# Mutations in a nanobody designed against a PemK-like protein

The target was a PemK-like protein from Methanoregulaceae.

Target sequence: MSRYRKGDVILARIRISERGMAKIRPAVVIATLGEDLLLYPISHTPSWDQASVPLSLNDFIEGGLDILDDSHILTGQAVKISMSEVLGKKGRLSGPAMEILPTLTGP

Starting nanobody sequence: EVQLVESGGGLVQPGRSLTLSCAASGFLFRNYVSGWYRQAPGKQRELVAAIFSDQTLYADSVKGRFTISRDNAKNSIYLQMNSLRPEDTALYYCAAYSLRTELGYWGQGTQVTVSS

Predicted starting complex, target first:
């Protein structure tokens, strides 16, 4: 059983690029994969070459207050992490906010 | 001017305890993701423990043995290290990271050596 589910916003240790250092940052849970989570990271400074979607406090149905100023969901940078890299839940996005995000499909 | 000053390292026997301290100036720990990292010779620096607000994260290798805490009045974080093992031997760094600016600060490190 996962403590986190699709739509949750968590704070976790995440590497955005292959050459970058892993940093603790907020992210949206896209899927749970056993002991792992598939995430879109959140950043105030989106990468110039990667797709992103604006994120505001209006997109939250829970929380978000202590981690957000105008931000972006980095939809071009899905990452998989172990749940052991998660500090905790910081909020949850609304259904409508989740619906505009790209759907990731497995095989 | 931002400074992070670690203290409390030393040589201890296996099974004993040690407390590391880190005092910050130039910013408030309560506004930062803060934590402890360690680097053993020939190995990559790894996260030991992190704290933000009331939420914590620990490396699997230290869960149940180490506890991170923050004292906002002293603007300090601590790492209580119990049941120390030889594999805990490393240079321990205090670090802080701002979610808003995405900038981080590191201390100089304090050596912990666990040996008979």
């Amino acid at each position: 059983m996962s403590r986190y589910r699709k739509g949750d916003v968590i704070l976790a240790r995440i590497r955005i690029s292959e050459r970058g250092m892993a940093k603790i940052r907020p992210a949206v849970v896209i899927a749970t994969l056993g002991e792992d989570l598939l995430l879109y990271p959140i950043s105030h400074t989106p990468s110039w070459d990667q797709a992103s979607v604006p994120l505001s406090l209006n997109d939250f149905i829970e929380g978000g207050l202590d981690i957000l100023d105008d931000s972006h969901i980095l939809t071009g940078q899905a990452v998989k992490i172990s749940m052991s890299e998660v500090l905790g839940k910081k909020g949850r996005l609304s259904g409508p906010a989740m619906e505009i995000l790209p759907t990731l499909t497995g095989p | 001017e931002v400074q992070l000053v670690e203290s409390g390292g030393g040589l201890v026997q296996p099974g004993r305890s040690l407390t590391l301290s880190c005092a910050a100036s130039g910013f408030l720990f309560r506004n930062y993701v803060s934590g402890w990292y360690r680097q053993a010779p020939g190995k990559q620096r790894e996260l030991v423990a992190a704290i933000f607000s009331d939420q914590t994260l620990y490396a699997d290798s230290v869960k149940g043995r180490f506890t991170i805490s923050r004292d906002n009045a002293k603007n300090s974080i601590y790492l209580q290290m119990n049941s120390l093992r030889p594999e805990d031997t490393a240079l321990y760094y205090c670090a802080a990271y701002s979610l808003r600016t995405e900038l981080g600060y590191w201390g100089q490190g304090t050596q912990v050596t666990v040996s008979s």

All structures were computed, and the effects on binding are predictions that no experiment has checked.

## Round 1: His55, Leu56 and Tyr102

Histidine in place of the nanobody's Gln55, leucine in place of Thr56 and tyrosine in place of Glu102 were together predicted to be strongly deleterious. In CDR2, Gln55 had hydrogen-bonded to the backbone of target Lys89. In CDR3, Glu102 had formed a salt bridge with target Arg25 and hydrogen bonds to Ser43, Thr45 and the His44 backbone. The variant could not be placed reliably, and no single mutation could be blamed.

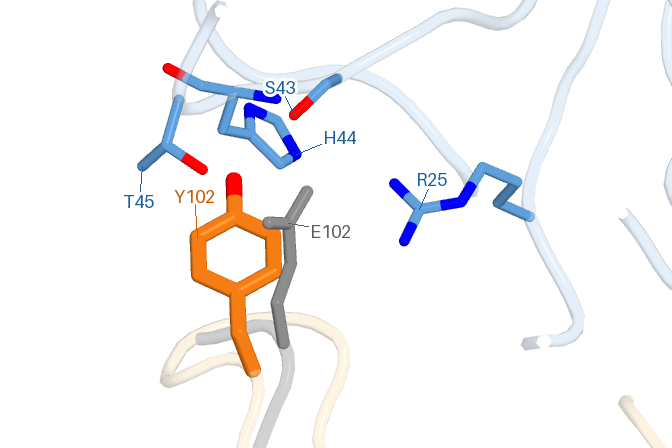
Tyrosine (orange) in place of Glu102 (gray), overlaid on the parent pose, with target Arg25, Ser43, His44 and Thr45 in blue. These views use one predicted model apiece and draw its polar contacts as dashes; the discussion ignores those that don't recur across predictions.

## Round 2: Glu57

Glutamate in place of Leu57 was predicted to be severely deleterious. This CDR2 leucine had rested against target Glu85, Val86 and Leu87. No dependable binding mode emerged, plausibly because a carboxylate both removed nonpolar contact and repelled target Glu85.

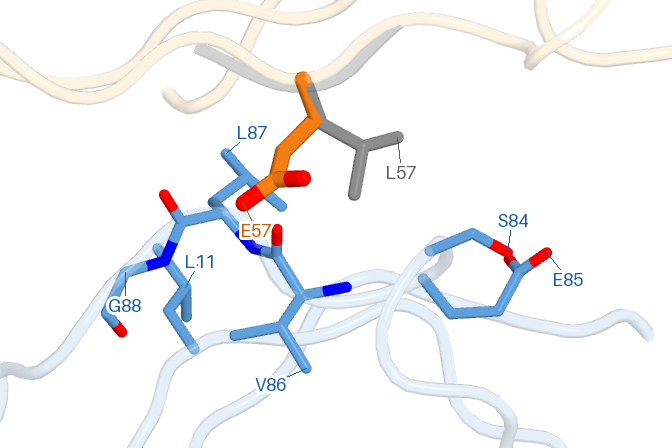
Glutamate in place of Leu57, overlaid on the parent pose near target Glu85, Val86 and Leu87.

## Round 3: Lys56

The prediction for lysine in place of Thr56 was neutral. The CDR2 threonine had only grazed target Leu87, and lysine found no lasting partner, suggesting a peripheral position. The parent sequence was kept.

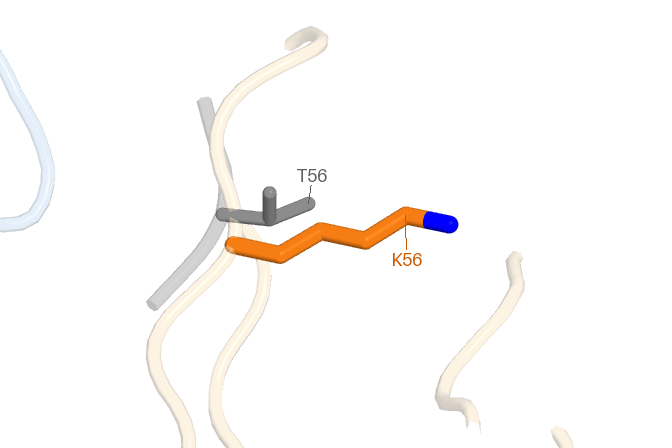
Lysine in place of Thr56, with no target residue close enough to draw.

## Round 4: Ile33, Trp56 and Leu97

Combining isoleucine in place of Val33, tryptophan in place of Thr56 and leucine in place of Tyr97 was predicted to be highly deleterious. Val33 in CDR1 had contacted target Ile24, while Tyr97 in CDR3 had lain against target Lys23. Either fit may have suffered, but the modeled complex was too uncertain to tell.

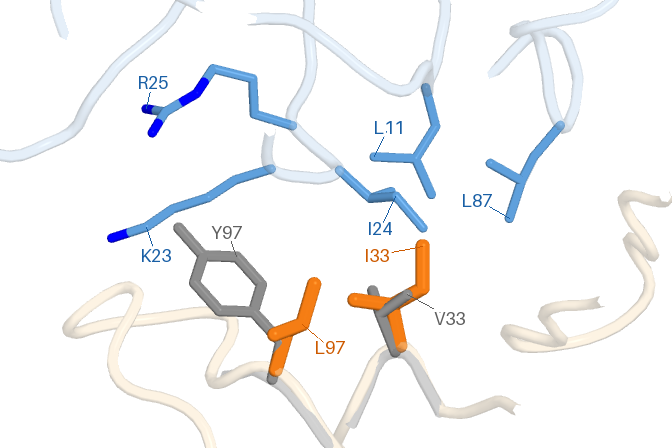
Isoleucine in place of Val33 and leucine in place of Tyr97, overlaid on the parent pose near target Lys23 and Ile24.

## Round 5: Gly102

Glycine in place of Glu102 was predicted to be deleterious. It removed the carboxylate that had engaged target Arg25 and the loop from Ser43 to Thr45. Losing this polar anchor probably explained the result, although the variant's orientation was unresolved.

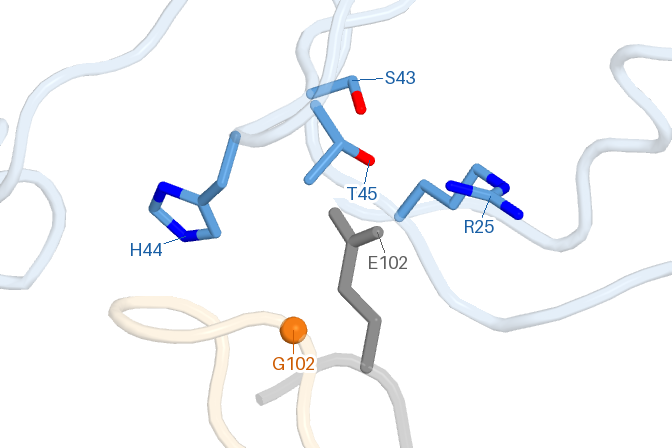
Glycine in place of Glu102, with target Arg25, Ser43, His44 and Thr45.

## Round 6: Pro50

Proline in place of Ala50 was predicted to be neutral. The ring firmed up a marginal CDR2 contact with target Ile24, and framework Tyr37 reached target Met21. However, Gln55 lost its hydrogen bond to target Lys89, and Glu102 its salt bridge. Gains and losses apparently balanced, and the mutation was not retained.

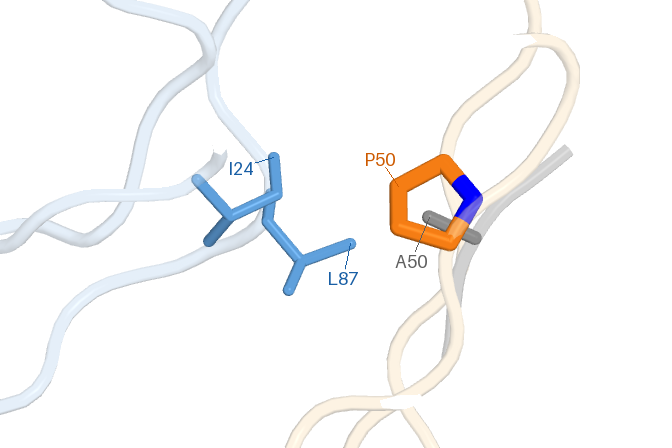
Proline in place of Ala50, beside target Ile24 and Leu87.

## Round 7: Met50 and Gln99

A strongly deleterious effect was predicted for methionine in place of Ala50 with glutamine in place of Leu99. In CDR3, Leu99 had covered target Leu11 and Ile67. An amide may have suited that hydrophobic patch poorly, or methionine may have crowded target Ile24; there was no trustworthy structure to distinguish these explanations.

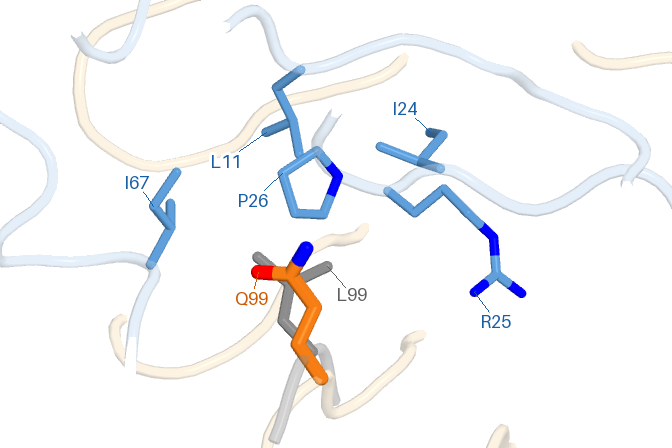
Glutamine in place of Leu99, overlaid on the parent pose near target Leu11, Pro26 and Ile67.

## Round 8: Val97

Valine in place of Tyr97 was predicted to be highly deleterious by itself. The broad tyrosine side chain had lain against target Lys23, a contact that short, branched valine probably could not reproduce. The variant had no well-defined position on the target.

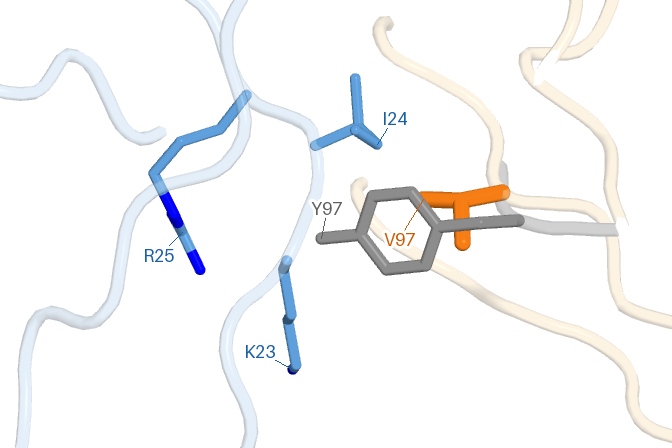
Valine in place of Tyr97, with target Lys23, Ile24 and Arg25.

## Round 9: Phe57 and Asp104

Phenylalanine in place of Leu57 and aspartate in place of Gly104 were jointly predicted to be strongly beneficial. The larger ring kept contact with target Glu85 and Leu87 while extending to Arg13 and Ile24. In CDR3, Asp104 formed a salt bridge with target Lys23, where glycine had made no stable contact.

The framework also engaged further, with Tyr37 meeting target Met21 and the Leu47 backbone hydrogen-bonding to target Arg13. Glu102 lost its salt bridge to target Arg25, which therefore seemed dispensable. The contributions of the two mutations could not be separated, and both entered the parent sequence.

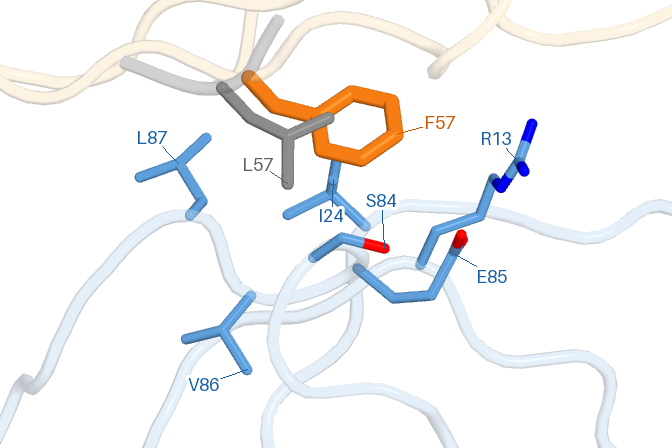
Phenylalanine in place of Leu57, among target Arg13, Ile24, Glu85 and Leu87.

## Round 10: Tyr52

Tyrosine in place of Phe52 was predicted to be beneficial. This CDR2 ring stayed against target Leu11 and Lys90 and exchanged contact with Asp66 for Leu87, while the nanobody's Ala50 settled against target Ile24. No new hydrogen bond appeared, so better packing was the likelier cause. Tyr52 was carried forward.

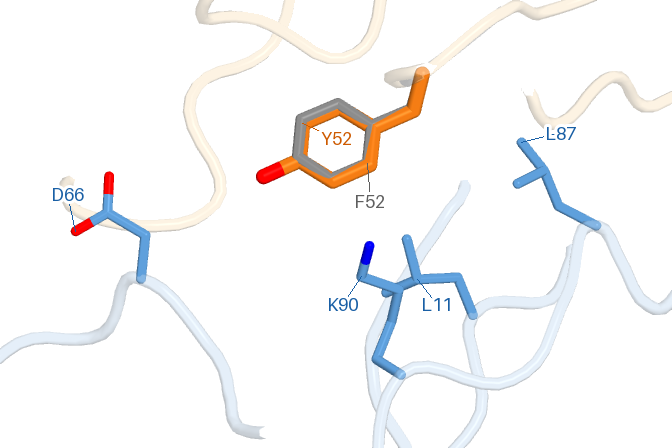
Tyrosine in place of Phe52, with target Leu11, Asp66, Leu87 and Lys90.

## Round 11: Ser100, Ser101 and Asp102

Serine in place of both Arg100 and Thr101, with aspartate in place of Glu102, was predicted to be deleterious. This CDR3 stretch gave up the contacts of Arg100 with target Asp66 and Leu68, the Thr101 backbone hydrogen bond to target His44, and the hydrogen bonds of Glu102. New bonds elsewhere, to the backbone of target Ala22 and Ile24, apparently did not compensate.

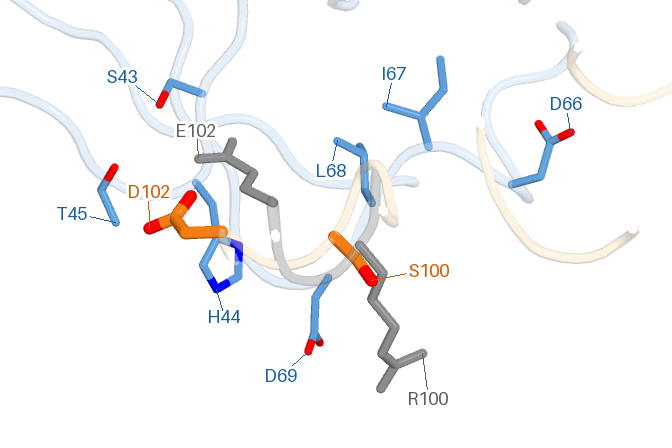
Aspartate in place of Glu102 and serine in place of Arg100, near target Ser43, His44, Thr45, Asp66 and Leu68.

## Round 12: Asp102

On its own, aspartate in place of Glu102 was predicted to be deleterious. It preserved the hydrogen bonds to target Ser43 and the His44 backbone but lost the one to Thr45, along with glutamate's packing against this loop. Since the charge was unchanged, the reach of one extra methylene group appeared to matter.

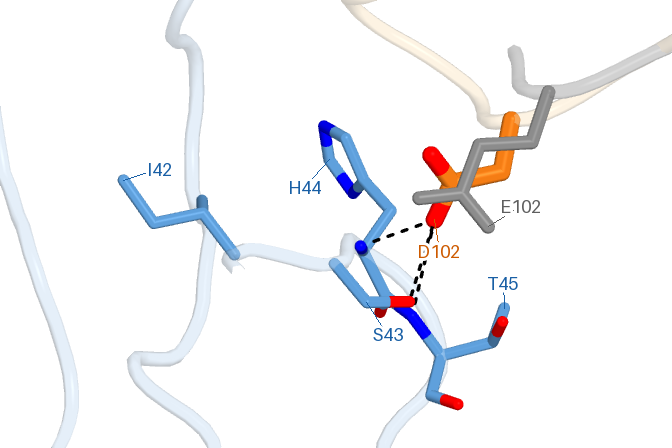
Aspartate in place of Glu102, beside target Ser43, His44 and Thr45.

## Round 13: Phe52, Asp53 and Asp98

A beneficial effect was predicted for phenylalanine in place of Tyr52 combined with aspartate in place of both Ser53 and Ser98. In CDR2, Asp53 turned a glancing contact with target Lys90 into a salt bridge, and the restored Phe52 added target Leu65 to the contacts tyrosine had made. Position 98 in CDR3 had no persistent target partner before or after.

The new charge pair offered a plausible explanation, but it was never examined alone, and the round did not establish that phenylalanine was preferable to tyrosine. All three mutations passed into the parent sequence.

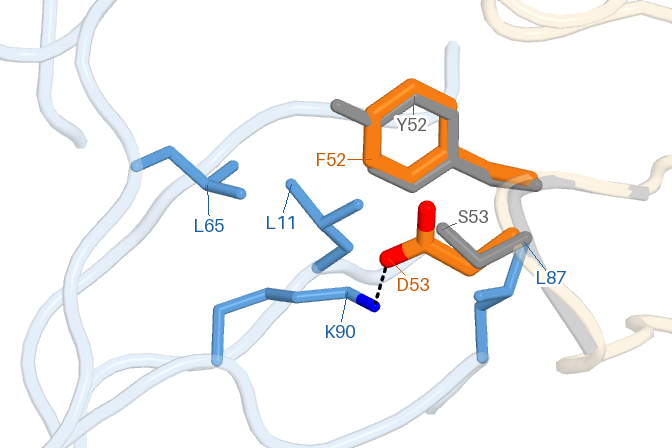
Phenylalanine in place of Tyr52 and aspartate in place of Ser53, with target Leu11, Leu65, Leu87 and Lys90.

## Round 14: Val52 and Glu59

Valine in place of Phe52, paired with glutamate in place of Ala59, was predicted to be deleterious. Valine still touched target Leu11 and Leu87 but no longer reached Leu65 or Lys90. Either residue at CDR2 position 59 merely brushed target Arg13, making the missing ring the more likely cause.

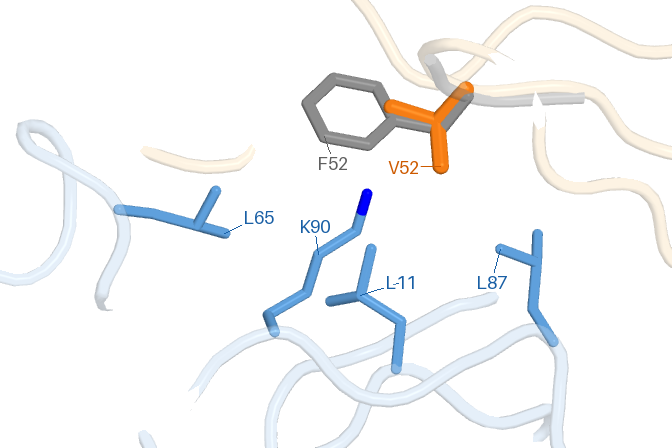
Valine in place of Phe52, with target Leu11, Leu65, Leu87 and Lys90.

## Round 15: Pro51 and Pro104

Proline in place of both Ile51 and Asp104 was predicted to be severely deleterious. The mutation at 104 removed the charge partner of target Lys23. Ile51 in CDR2 had scarcely met the target, but proline there may have distorted the backbone supporting Phe52 and Asp53. No reliable complex was obtained to check either idea.

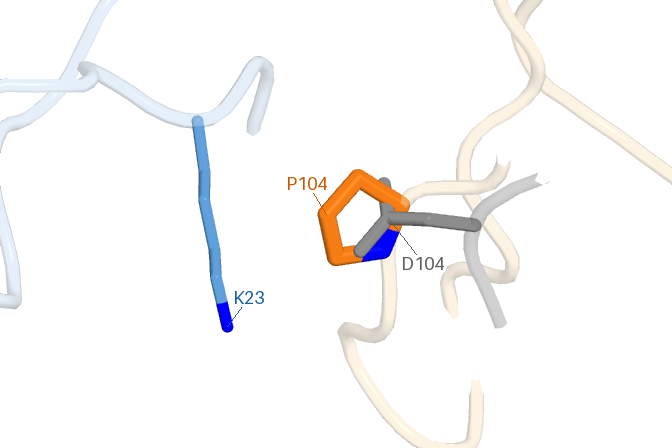
Proline in place of Asp104, beside target Lys23.

## Round 16: Asn57

For asparagine in place of Phe57, the prediction was strongly deleterious. Asparagine hydrogen-bonded to target Arg13 and the backbone of Ser84 and Val86, but of the ring's packing partners it kept only Leu87. Framework Asp60 and Lys63 also lost their hydrogen bonds to target Ser84. The new polar contacts, which must compete with water, seemed a poor exchange for a broad aromatic surface.

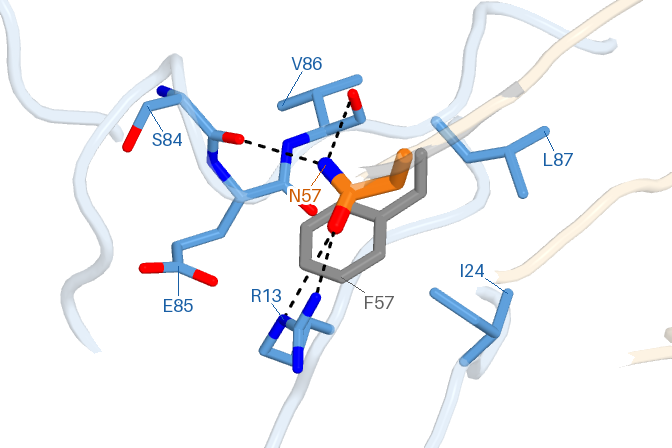
Asparagine in place of Phe57, among target Arg13, Ile24, Ser84, Val86 and Leu87.

## Round 17: Asn55, Phe99 and Ser100

Asparagine in place of Gln55, phenylalanine in place of Leu99 and serine in place of Arg100 were together predicted to be highly deleterious. The shorter amide at 55 lost hydrogen bonds to target Lys90 and the Lys89 backbone, and Ser100 lacked arginine's bond to the backbone of target Asp66. Phe99 kept leucine's contacts and added target Pro26. The lost bonds may have dominated, though strain from the larger ring could not be excluded.

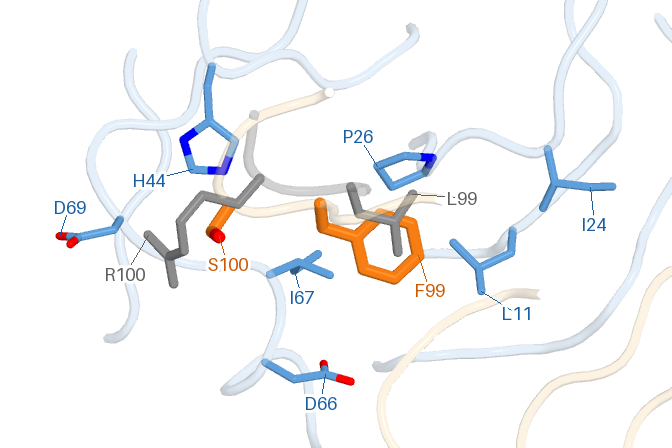
Phenylalanine in place of Leu99 and serine in place of Arg100, near target Leu11, Pro26, Asp66 and Ile67.

## The resulting design

The best design was the parent sequence established in round 13. It differed from the start by Asp53, Phe57, Asp98 and Asp104, a combination predicted to be strongly beneficial, and its interface was modeled with confidence.

Final nanobody sequence: EVQLVESGGGLVQPGRSLTLSCAASGFLFRNYVSGWYRQAPGKQRELVAAIFDDQTFYADSVKGRFTISRDNAKNSIYLQMNSLRPEDTALYYCAAYDLRTELDYWGQGTQVTVSS

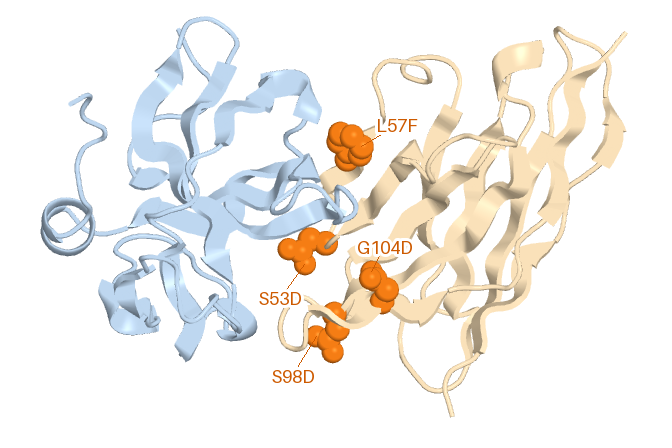
The whole final complex, with the target pale blue, the nanobody pale orange and side chains that differ from the start as orange spheres.

## What the predictions favored

The predictions favored a nonpolar core: phenylalanine at nanobody position 57 over target Ile24 and Leu87, phenylalanine or tyrosine at 52 against target Leu11 and Lys90, and tyrosine at 97 along target Lys23. Val33 and Leu99 completed this surface, though they were only mutated in combinations, and framework residues covered target Met21.

Around that core, the preferred polar side chains matched their partners in charge or length. Aspartates at 53 and 104, each introduced alongside other mutations, paired with target Lys90 and Lys23. Glu102 spanned the target loop from Ser43 to Thr45, while the long side chains of Gln55 and Arg100 reached the target backbone.

The models argued against an acid or small amide at 57, valine at 97 and probably at 52, and a shorter side chain at 102, even one of the same charge.